# Docking a small helical binder on the lysine- and glycine-rich loops of N4 gp14-like protein

## The site and the starting design

The target is N4 gp14-like protein from Schitoviridae. The surface considered here poses a mixed chemical problem. Flexible, glycine-rich loops offer few side chains to grip but plenty of exposed backbone. Lysines crowd around them, so the site is strongly positive, and only a few small nonpolar patches lie between the charges. A binder has to satisfy the charge, reach the backbone and still find something greasy to cover.

Target sequence: MIFVFGSNKAGIHGAGAALYAKKHKGAKQGVGEGIVGNSYALPTKGFKIEEIPLLEIRNSVNRFIEVAEYWALRGAEFQVTRVGCGLGGKLDSDIAPMFRAAPDNCLFDEYWKPWLDTHDVKRRYWGTF

Starting design: DDDDVDVMIYKFLIEYKKTKKIDEKLMEKILKKLIEEAKNDPNMARKLIIFGKIVYELRKEQQ

Predicted starting complex, target first:
Amino acid sequence: MIFVFGSNKAGIHGAGAALYAKKHKGAKQGVGEGIVGNSYALPTKGFKIEEIPLLEIRNSVNRFIEVAEYWALRGAEFQVTRVGCGLGGKLDSDIAPMFRAAPDNCLFDEYWKPWLDTHDVKRRYWGTF
Amino acid sequence: DDDDVDVMIYKFLIEYKKTKKIDEKLMEKILKKLIEEAKNDPNMARKLIIFGKIVYELRKEQQ
Repeated sequence: MIFVFGSNKAGIHGAGAALYAKKHKGAKQGVGEGIVGNSYALPTKGFKIEEIPLLEIRNSVNRFIEVAEYWALRGAEFQVTRVGCGLGGKLDSDIAPMFRAAPDNCLFDEYWKPWLDTHDVKRRYWGTF
Repeated sequence: DDDDVDVMIYKFLIEYKKTKKIDEKLMEKILKKLIEEAKNDPNMARKLIIFGKIVYELRKEQQ
């Protein structure tokens, strides 16, 4: 599975899931967005690790979803972390709903069930940390 | 790892956000490490350019 983590636009992978991805999933210094190795960097902070508007994060999520749709046709799966939430400081209630359009090859943190599961839609979950 | 340049840059930027002061010693240590690593890694060369722009912008904020 490809490990999806919250990043900054500068590719400074210095803490949390970003540092983990660099050490264990093939994320590279200087690459702030996209697939590298067994990871996908999803921008949730700016070049100086500053807060960015939720709209910009939603745009990053939508770009990820397009990538995930492309790779769904090729049998790839994504392990989506709570991007932007832990050290990122955003609320799960603000971020998780952005992923409602994600394809079936995306597996989510179980903590996001309240926002992603509906009566008519069951999501896939990888567990939690 | 304290030797990881991204860990150093993250600490530098968080410290700046808290204090509004540039840690000049840490900045020089980061630049030195980036210059050395950039010799063999194009991604590190890009990070050197990005970090340089960040420092320039922080210095402008101090004016």

On the target, Leu19, Lys22 and Lys23 are helical. The loops contribute Ala10 to Ala15, Lys28 to Gly30, Phe47 to Glu50, and Leu87. The binder is a 63-residue minibinder with three helices, and the model cannot settle on how the starting design docks. No experiment stands behind this page: the structures are predicted, and each effect is judged by how a structure prediction model rates the interface.

## Helix 1 and its distant partners

Step 1 makes two changes, Y10L on helix 1 and E37L on helix 2. With no reliable docking for the parent sequence, neither old residue can be assigned a target contact. The pair comes out behind in the prediction, so the parent sequence stays. The new leucines have no dependable contacts either, and nothing in the structure explains the result.

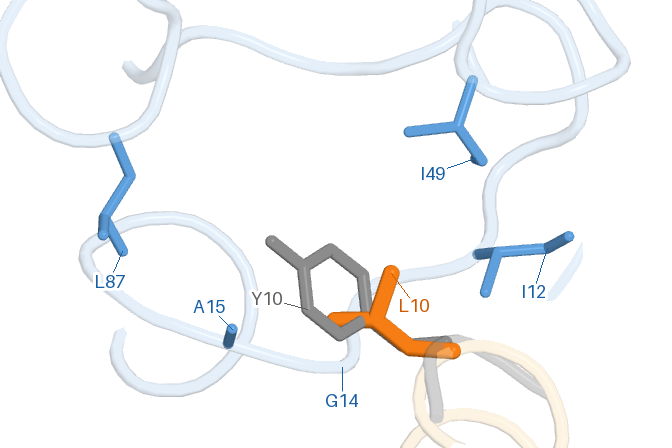
Close-up of Y10L, with the old side chain in gray, the new one in orange and target residues Ile12, Gly14, Ala15, Ile49 and Leu87 in blue. In every panel, a dashed line is a polar contact in that particular model; the text follows the consensus of the predictions, so the two can differ.

Step 2 returns to position 10 with Y10W and adds L58R on helix 3. Again, the old residues have no trustworthy partners. Predicted binding is reduced, and the parent sequence is kept. The docking remains unsettled, so the loss cannot be traced to the tryptophan or to the arginine.

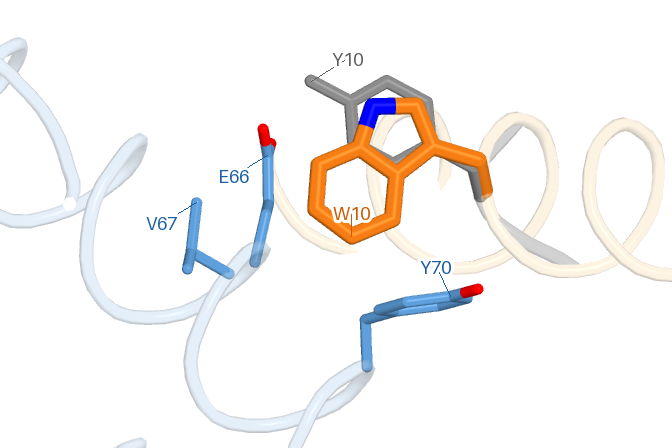
Close-up of Y10W, the old binder laid onto the new pose, with target residues Glu66, Val67 and Tyr70.

Step 3 joins V7L on helix 1 to E57K on helix 3, both at positions without an assigned contact. By the model, this version is less likely to bind, and it is dropped. No contacts explain why. Turning an acid into a lysine may not suit so positive a target, but that is only a general inference.

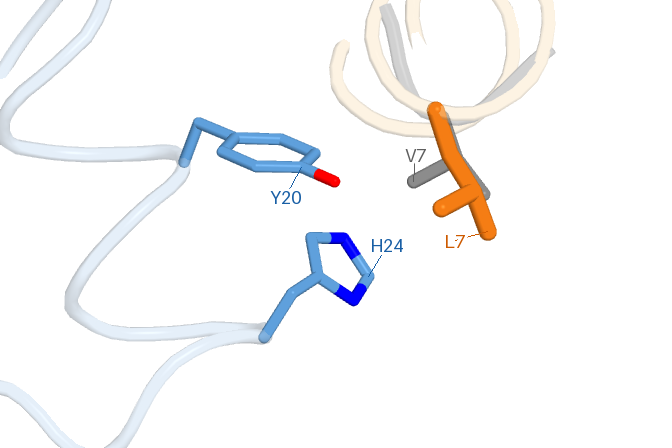
Close-up of V7L, the old binder laid onto the new pose, with target residues Tyr20 and His24.

Step 4 is a single change, D6T, near the start of helix 1. The aspartate's partners are still undefined. The change is predicted to destabilize the complex, and the parent sequence stands. Threonine gives up a negative charge, a plausible cost here, although the uncertain docking cannot confirm it.

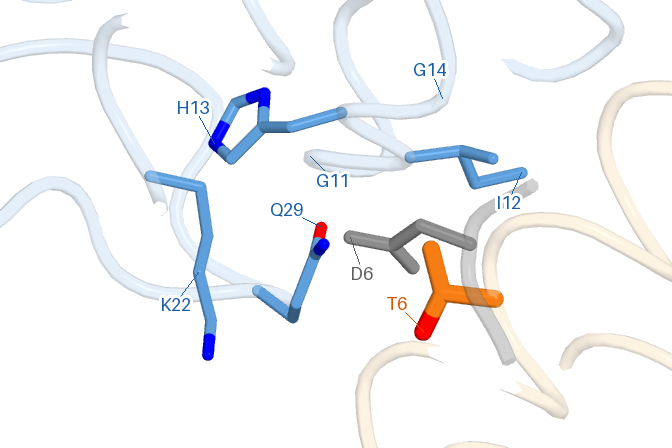
Close-up of D6T, with target residues Gly11, Ile12, His13, Gly14, Lys22 and Gln29.

## Position 47 on helix 3

Step 5 is K47M. In the parent sequence this helix 3 lysine has no contact that can be relied on. The change is expected to enhance affinity by a large margin, and it is carried forward. The binder's Met47 now rests against the target's Ile12 and Gln29. A likely reason is that a nonpolar side chain suits Ile12, while a positive charge is removed from a lysine-rich neighborhood.

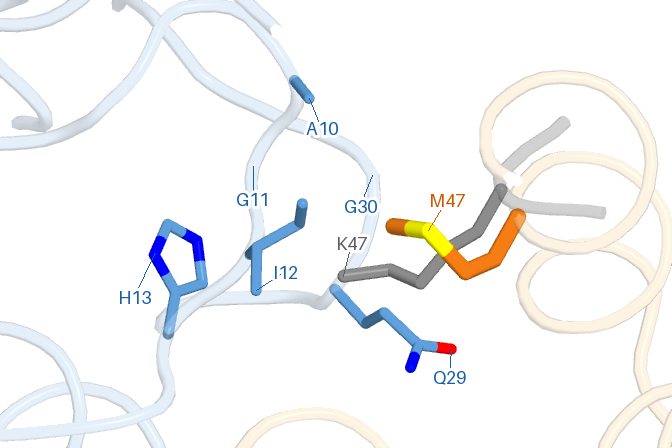
Close-up of K47M, with target residues Ala10, Gly11, Ile12, His13, Gln29 and Gly30.

Step 6 tests the same position with M47Y, replacing the methionine that covers Ile12 and Gln29. Predicted binding is reduced, and Met47 is retained. Tyrosine keeps both neighbors and adds the target's Gly30, but the binder's Asp6 loses its hydrogen bond to Gln29. The bulkier ring may fit less comfortably beside the loop; touching more residues does not help here.

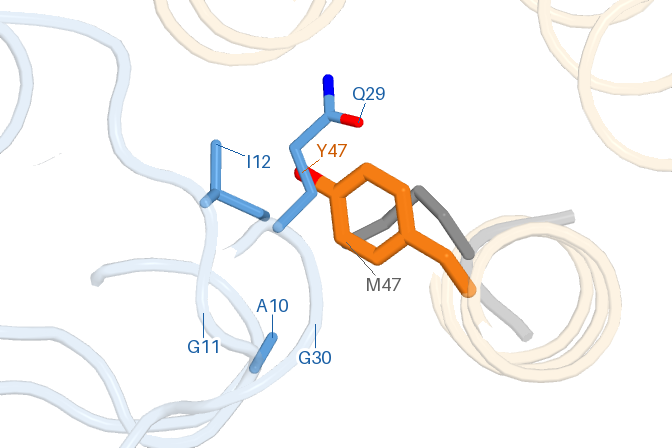
Close-up of M47Y, with target residues Ala10, Gly11, Ile12, Gln29 and Gly30.

## Helix 1 against the Lys48 and Ile49 loop

Step 7 combines K17Q on helix 1 with R46K on helix 3. The binder's Lys17 hydrogen-bonds to the backbone of the target's Ile49 but sits near the target's Lys45, a clash of like charges. Arg46 hydrogen-bonds to the backbone of Gly30. The pair comes out ahead in the prediction and becomes part of the parent sequence. Gln17 reaches the backbone of both Lys48 and Ile49, while Lys46 keeps the bond to Gly30. Relief of the charge clash is a reasonable explanation, though the two changes are not separated.

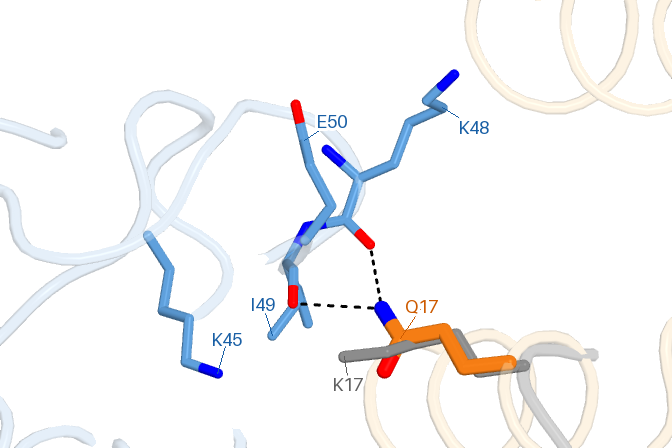
Close-up of K17Q, with target residues Lys45, Lys48, Ile49 and Glu50.

Step 8 makes Y10L on its own, now with a defined docking. The binder's Tyr10 lies against the target's Gly14, Ala15 and Ile49. The change is predicted to destabilize the complex, and tyrosine stays. Leucine touches the same three residues, so the contacts alone do not account for the loss. It does lack tyrosine's broad ring and polar hydroxyl, which may matter.

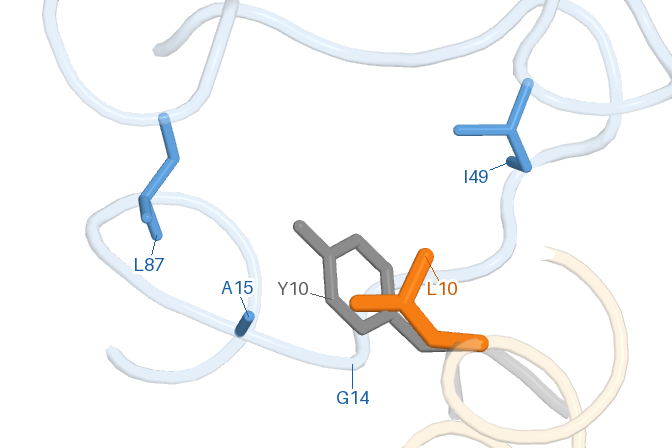
Close-up of Y10L, with target residues Gly14, Ala15, Ile49 and Leu87.

Step 9 repeats Y10L and adds Q17R. Tyr10 has the neighbors just described, and Gln17 holds the backbone of Lys48 and Ile49. Predicted binding is greatly reduced, and the pair is set aside. Leu10 again keeps its neighbors, while Arg17 bonds only to the backbone of Lys48. Fewer backbone bonds and an added positive charge are probably part of the cost.

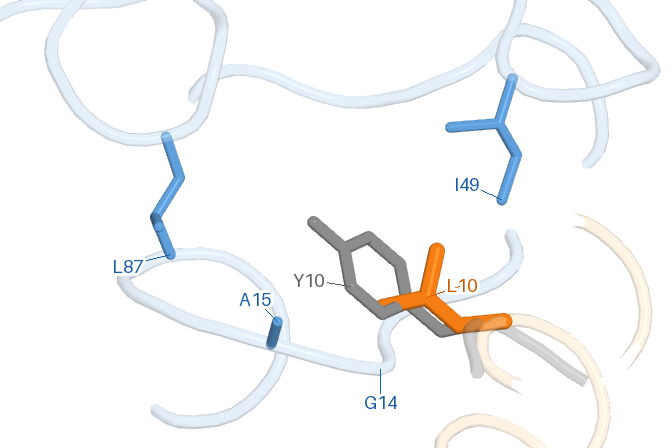
Close-up of Y10L in the version that also carries Q17R, with target residues Gly14, Ala15, Ile49 and Leu87.

Step 10 isolates Q17R, which puts the same two backbone hydrogen bonds at stake. By the model, the arginine version is less likely to bind, and Gln17 remains. Arg17 loses both bonds and ends up near the target's Lys48. Two positive charges side by side repel, which probably explains the drop.

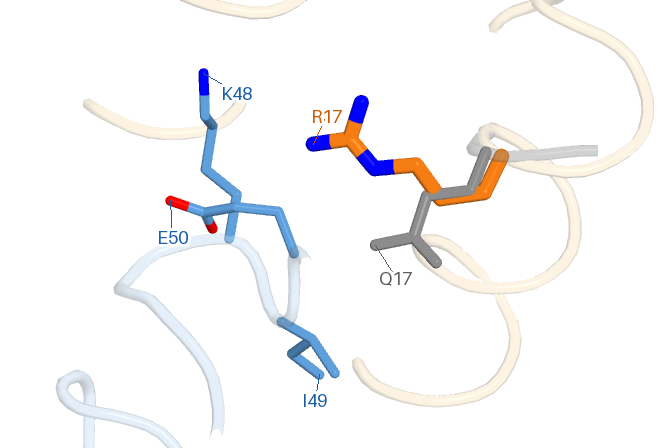
Close-up of Q17R, with target residues Lys48, Ile49 and Glu50.

## Helix 3 beside the Lys28 to Gly30 loop

Step 11 changes two neighbors on helix 3, N43E and M44D. Asn43 hydrogen-bonds to the backbone of the target's Gln29 and rests against that residue, as does Met44. Together the changes are expected to enhance affinity, and both are carried forward. Glu43 forms a salt bridge with the target's Lys28, Asp44 only grazes Gln29, and the binder's Lys46 now lies against Gly30. Added negative charge suits this lysine-rich side, although the pair does not show which acid matters more.

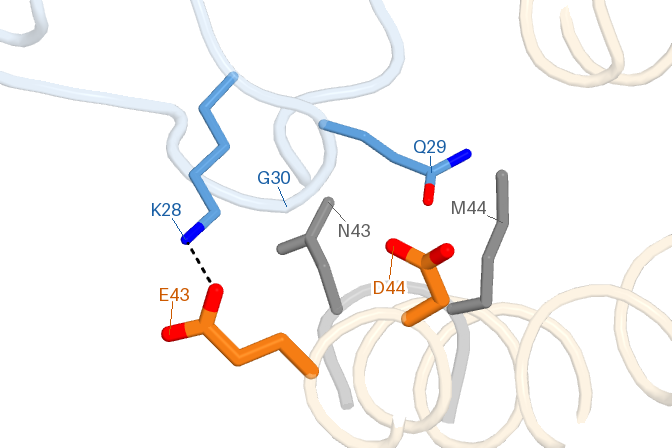
Close-up of N43E and M44D, with target residues Lys28, Gln29 and Gly30.

## The first turn of helix 1

Step 12 pairs D6R with V7S. Asp6 is a hub: it touches the target's Ile12, His13, Lys22 and Gln29, with a salt bridge to Lys22, a hydrogen bond to Gln29 and another to the backbone of His13. Val7 covers Gly14 and Leu19. The pair falls far behind in the prediction, so both residues are kept. Arg6 touches only Gln29 and sits near Lys22, while Ser7 bonds to the backbone of Gly14. The salt bridges from Asp4 to Lys22 and from Glu43 to Lys28 also disappear. Reversing the charge at position 6 is a likely contributor, but V7S shares the result.

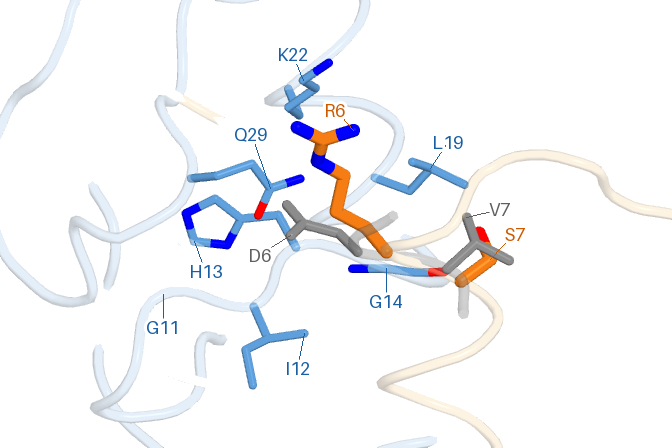
Close-up of D6R and V7S, with target residues Gly11, Ile12, His13, Gly14, Leu19, Lys22 and Gln29.

## Helix 3 revisited

Step 13 brings D44Y together with R59K. Asp44 just grazes the target's Gln29, and Arg59 has no lasting contact. Predicted binding is reduced, and the parent sequence holds. Tyr44 covers Gln29 more fully and Lys59 still touches nothing, but Asp6 loses its contact and hydrogen bond with Gln29, and Lys46 leaves Gly30. Tyrosine may crowd out Asp6 at Gln29, which would make its extra contact a poor trade.

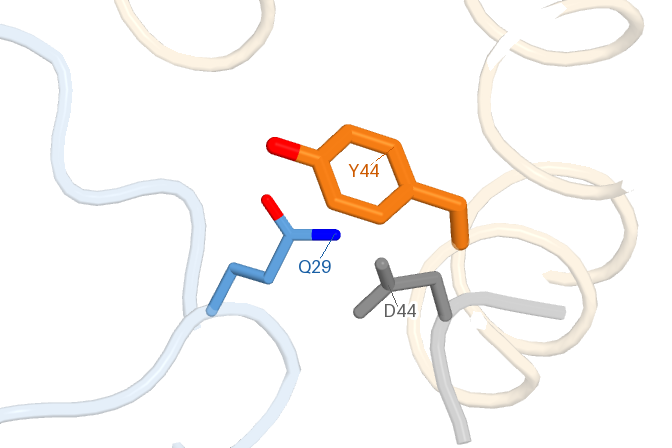
Close-up of D44Y, with target residue Gln29.

Step 14 combines E43R and M47L. Glu43 holds its salt bridge to the target's Lys28, and Met47 covers Ile12 and Gln29. The pair is predicted to destabilize the complex strongly, and neither change is kept. Arg43 finds no lasting partner, Leu47 reaches only Gln29, and Asp6 drops its bond to the backbone of His13. Losing a charge pair and the cover over Ile12 would both be expected to hurt, and their shares cannot be separated.

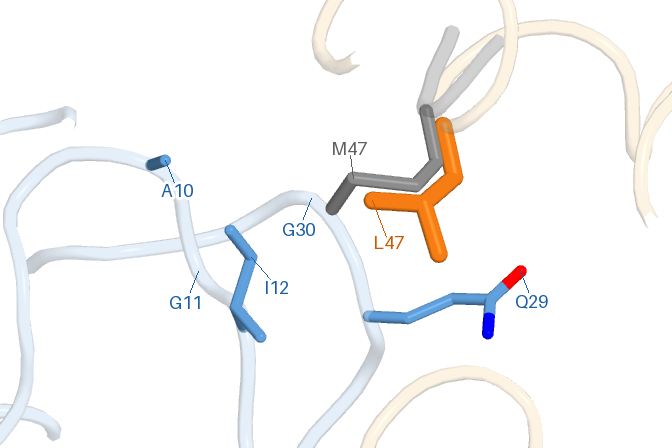
Close-up of M47L, with target residues Ala10, Gly11, Ile12, Gln29 and Gly30.

## The N-terminal loop

Step 15 changes D1Q and D4V. Asp1 only brushes the target's Leu19 and Lys23, whereas Asp4 forms a salt bridge with Lys22. This version is less likely to bind, by the model, and both aspartates stay. Gln1 brushes Lys23 alone, and Val4 merely grazes Lys22. Glu43 also loses its salt bridge to Lys28. Removing two negative charges beside lysines is the likely problem.

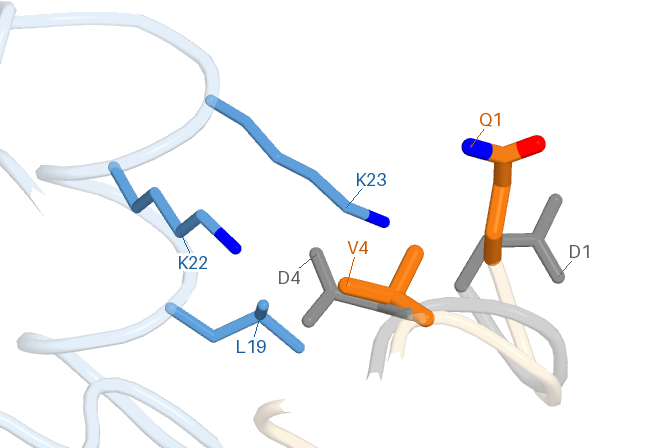
Close-up of D1Q and D4V, with target residues Leu19, Lys22 and Lys23.

## Helices 1 and 3 together

Step 16 joins I9Y on helix 1 to M47Q on helix 3. Ile9 rests against the target's Ile12, and Met47 covers Ile12 and Gln29. Affinity is expected to be greatly reduced, and the parent sequence is unchanged. Tyr9 still touches Ile12, but Gln47 keeps only Gln29. Glu43 loses Lys28, and Lys46 loses Gly30. A polar glutamine is a weak match for Ile12, a plausible part of the loss.

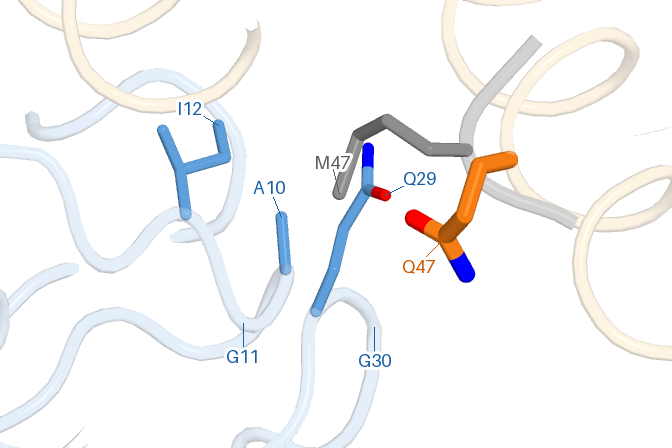
Close-up of M47Q, with target residues Ala10, Gly11, Ile12, Gln29 and Gly30.

Step 17 sets D6L beside I50N. Asp6 has its full network to Ile12, His13, Lys22 and Gln29, while Ile50 on helix 3 only skims Ala10 and Gly30. The pair comes out far behind in the prediction, and both old residues remain. Leu6 still touches Ile12, Lys22 and Gln29 but can make neither the salt bridge nor the hydrogen bonds. Asn50 touches nothing lasting. The missing charge at position 6 probably weighs heavily, though I50N may add to the loss.

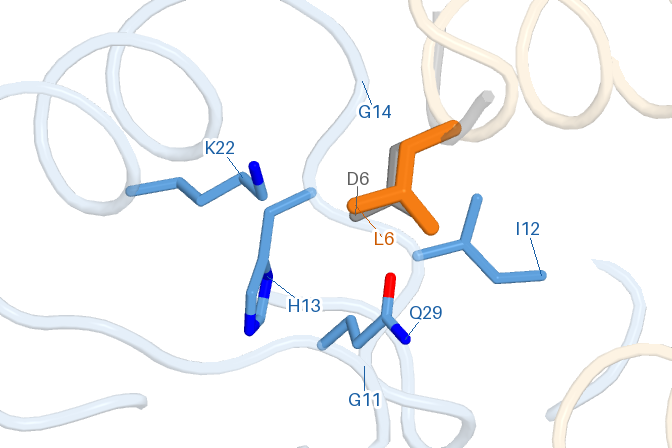
Close-up of D6L, with target residues Gly11, Ile12, His13, Gly14, Lys22 and Gln29.

Step 18 makes I14V on helix 1 and K46T on helix 3. Ile14 skims the target's Ile49, and Lys46 lies against Gly30 and hydrogen-bonds to its backbone. Predicted binding is essentially unchanged, and the parent sequence is retained. Val14 behaves like the isoleucine, while Thr46 loses Gly30 altogether. The Lys46 contact may therefore contribute little, unless the companion change offsets its loss.

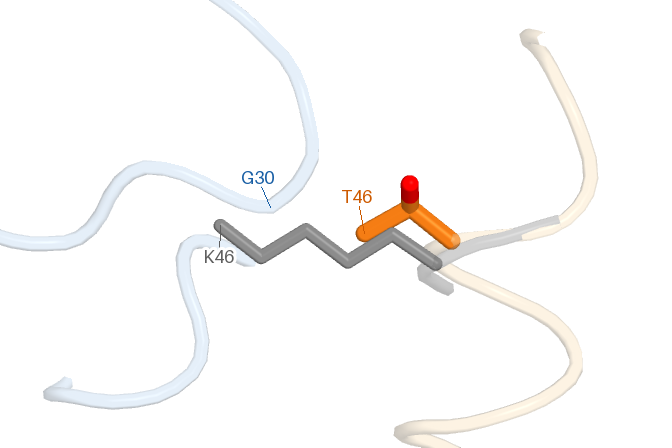
Close-up of K46T, with target residue Gly30.

Step 19 pairs D1Y with I54L. Asp1 brushes Leu19 and Lys23, and Ile54 on helix 3 rests against the target's Lys48. Predicted binding is greatly reduced, so both changes are left out. Tyr1 has no lasting contact, while Leu54 touches Phe47 as well as Lys48. Losing an acid near lysines may contribute, but the contacts do not explain so large a drop.

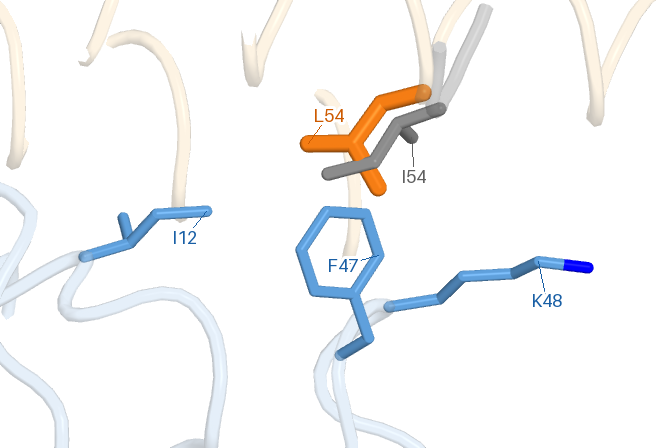
Close-up of I54L, with target residues Ile12, Phe47 and Lys48.

## The best design

The best design overall is the parent sequence left by step 11. It carries K47M, K17Q, R46K, N43E and M44D, and it is predicted to bind far better than the start, with a docking the model now holds confidently.

Final design: DDDDVDVMIYKFLIEYQKTKKIDEKLMEKILKKLIEEAKNDPEDAKMLIIFGKIVYELRKEQQ

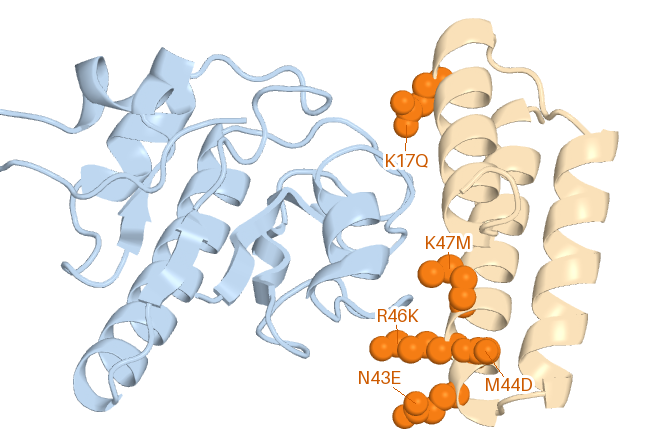
The whole final complex, with the target in pale blue, the binder in pale orange and the side chains that differ from the start as orange spheres.

## What this target wants from a binder

The predictions favor acids facing the target's lysines. Binder Asp4 and Asp6 pair with Lys22, Glu43 with Lys28, and Glu57 and Glu61 with Lys48. Position 6 has the most consistent evidence: threonine, arginine and leucine all score worse, although only threonine was tried alone, before the docking was settled. At positions 4, 43 and 57 the losing replacements came with other changes, so the case for each acid is softer.

Position 47 favors methionine, a slim nonpolar side chain over Ile12 and Gln29. Lysine and tyrosine are worse in direct comparisons; leucine and glutamine also lose, but in company. Nearby, Val7 and Ile9 cover Gly14, Leu19 and Ile12, and their replacements were never tested alone.

Position 10 favors tyrosine against Gly14, Ala15 and Ile49, since leucine alone is worse. Position 17 favors a neutral, polar glutamine that bonds to the loop backbone at Lys48 and Ile49; arginine alone is worse. Position 46 looks more forgiving, and position 44 seems to do better with aspartate than with a larger side chain that covers Gln29.

What the predictions advise against is positive charge facing the lysines, polar side chains over Ile12, and trading Asp6's network for extra surface contact. Several losing changes touch as many target residues as the ones they replace, or more, so a contact count is a poor guide here. Whether the final design binds in reality remains unknown.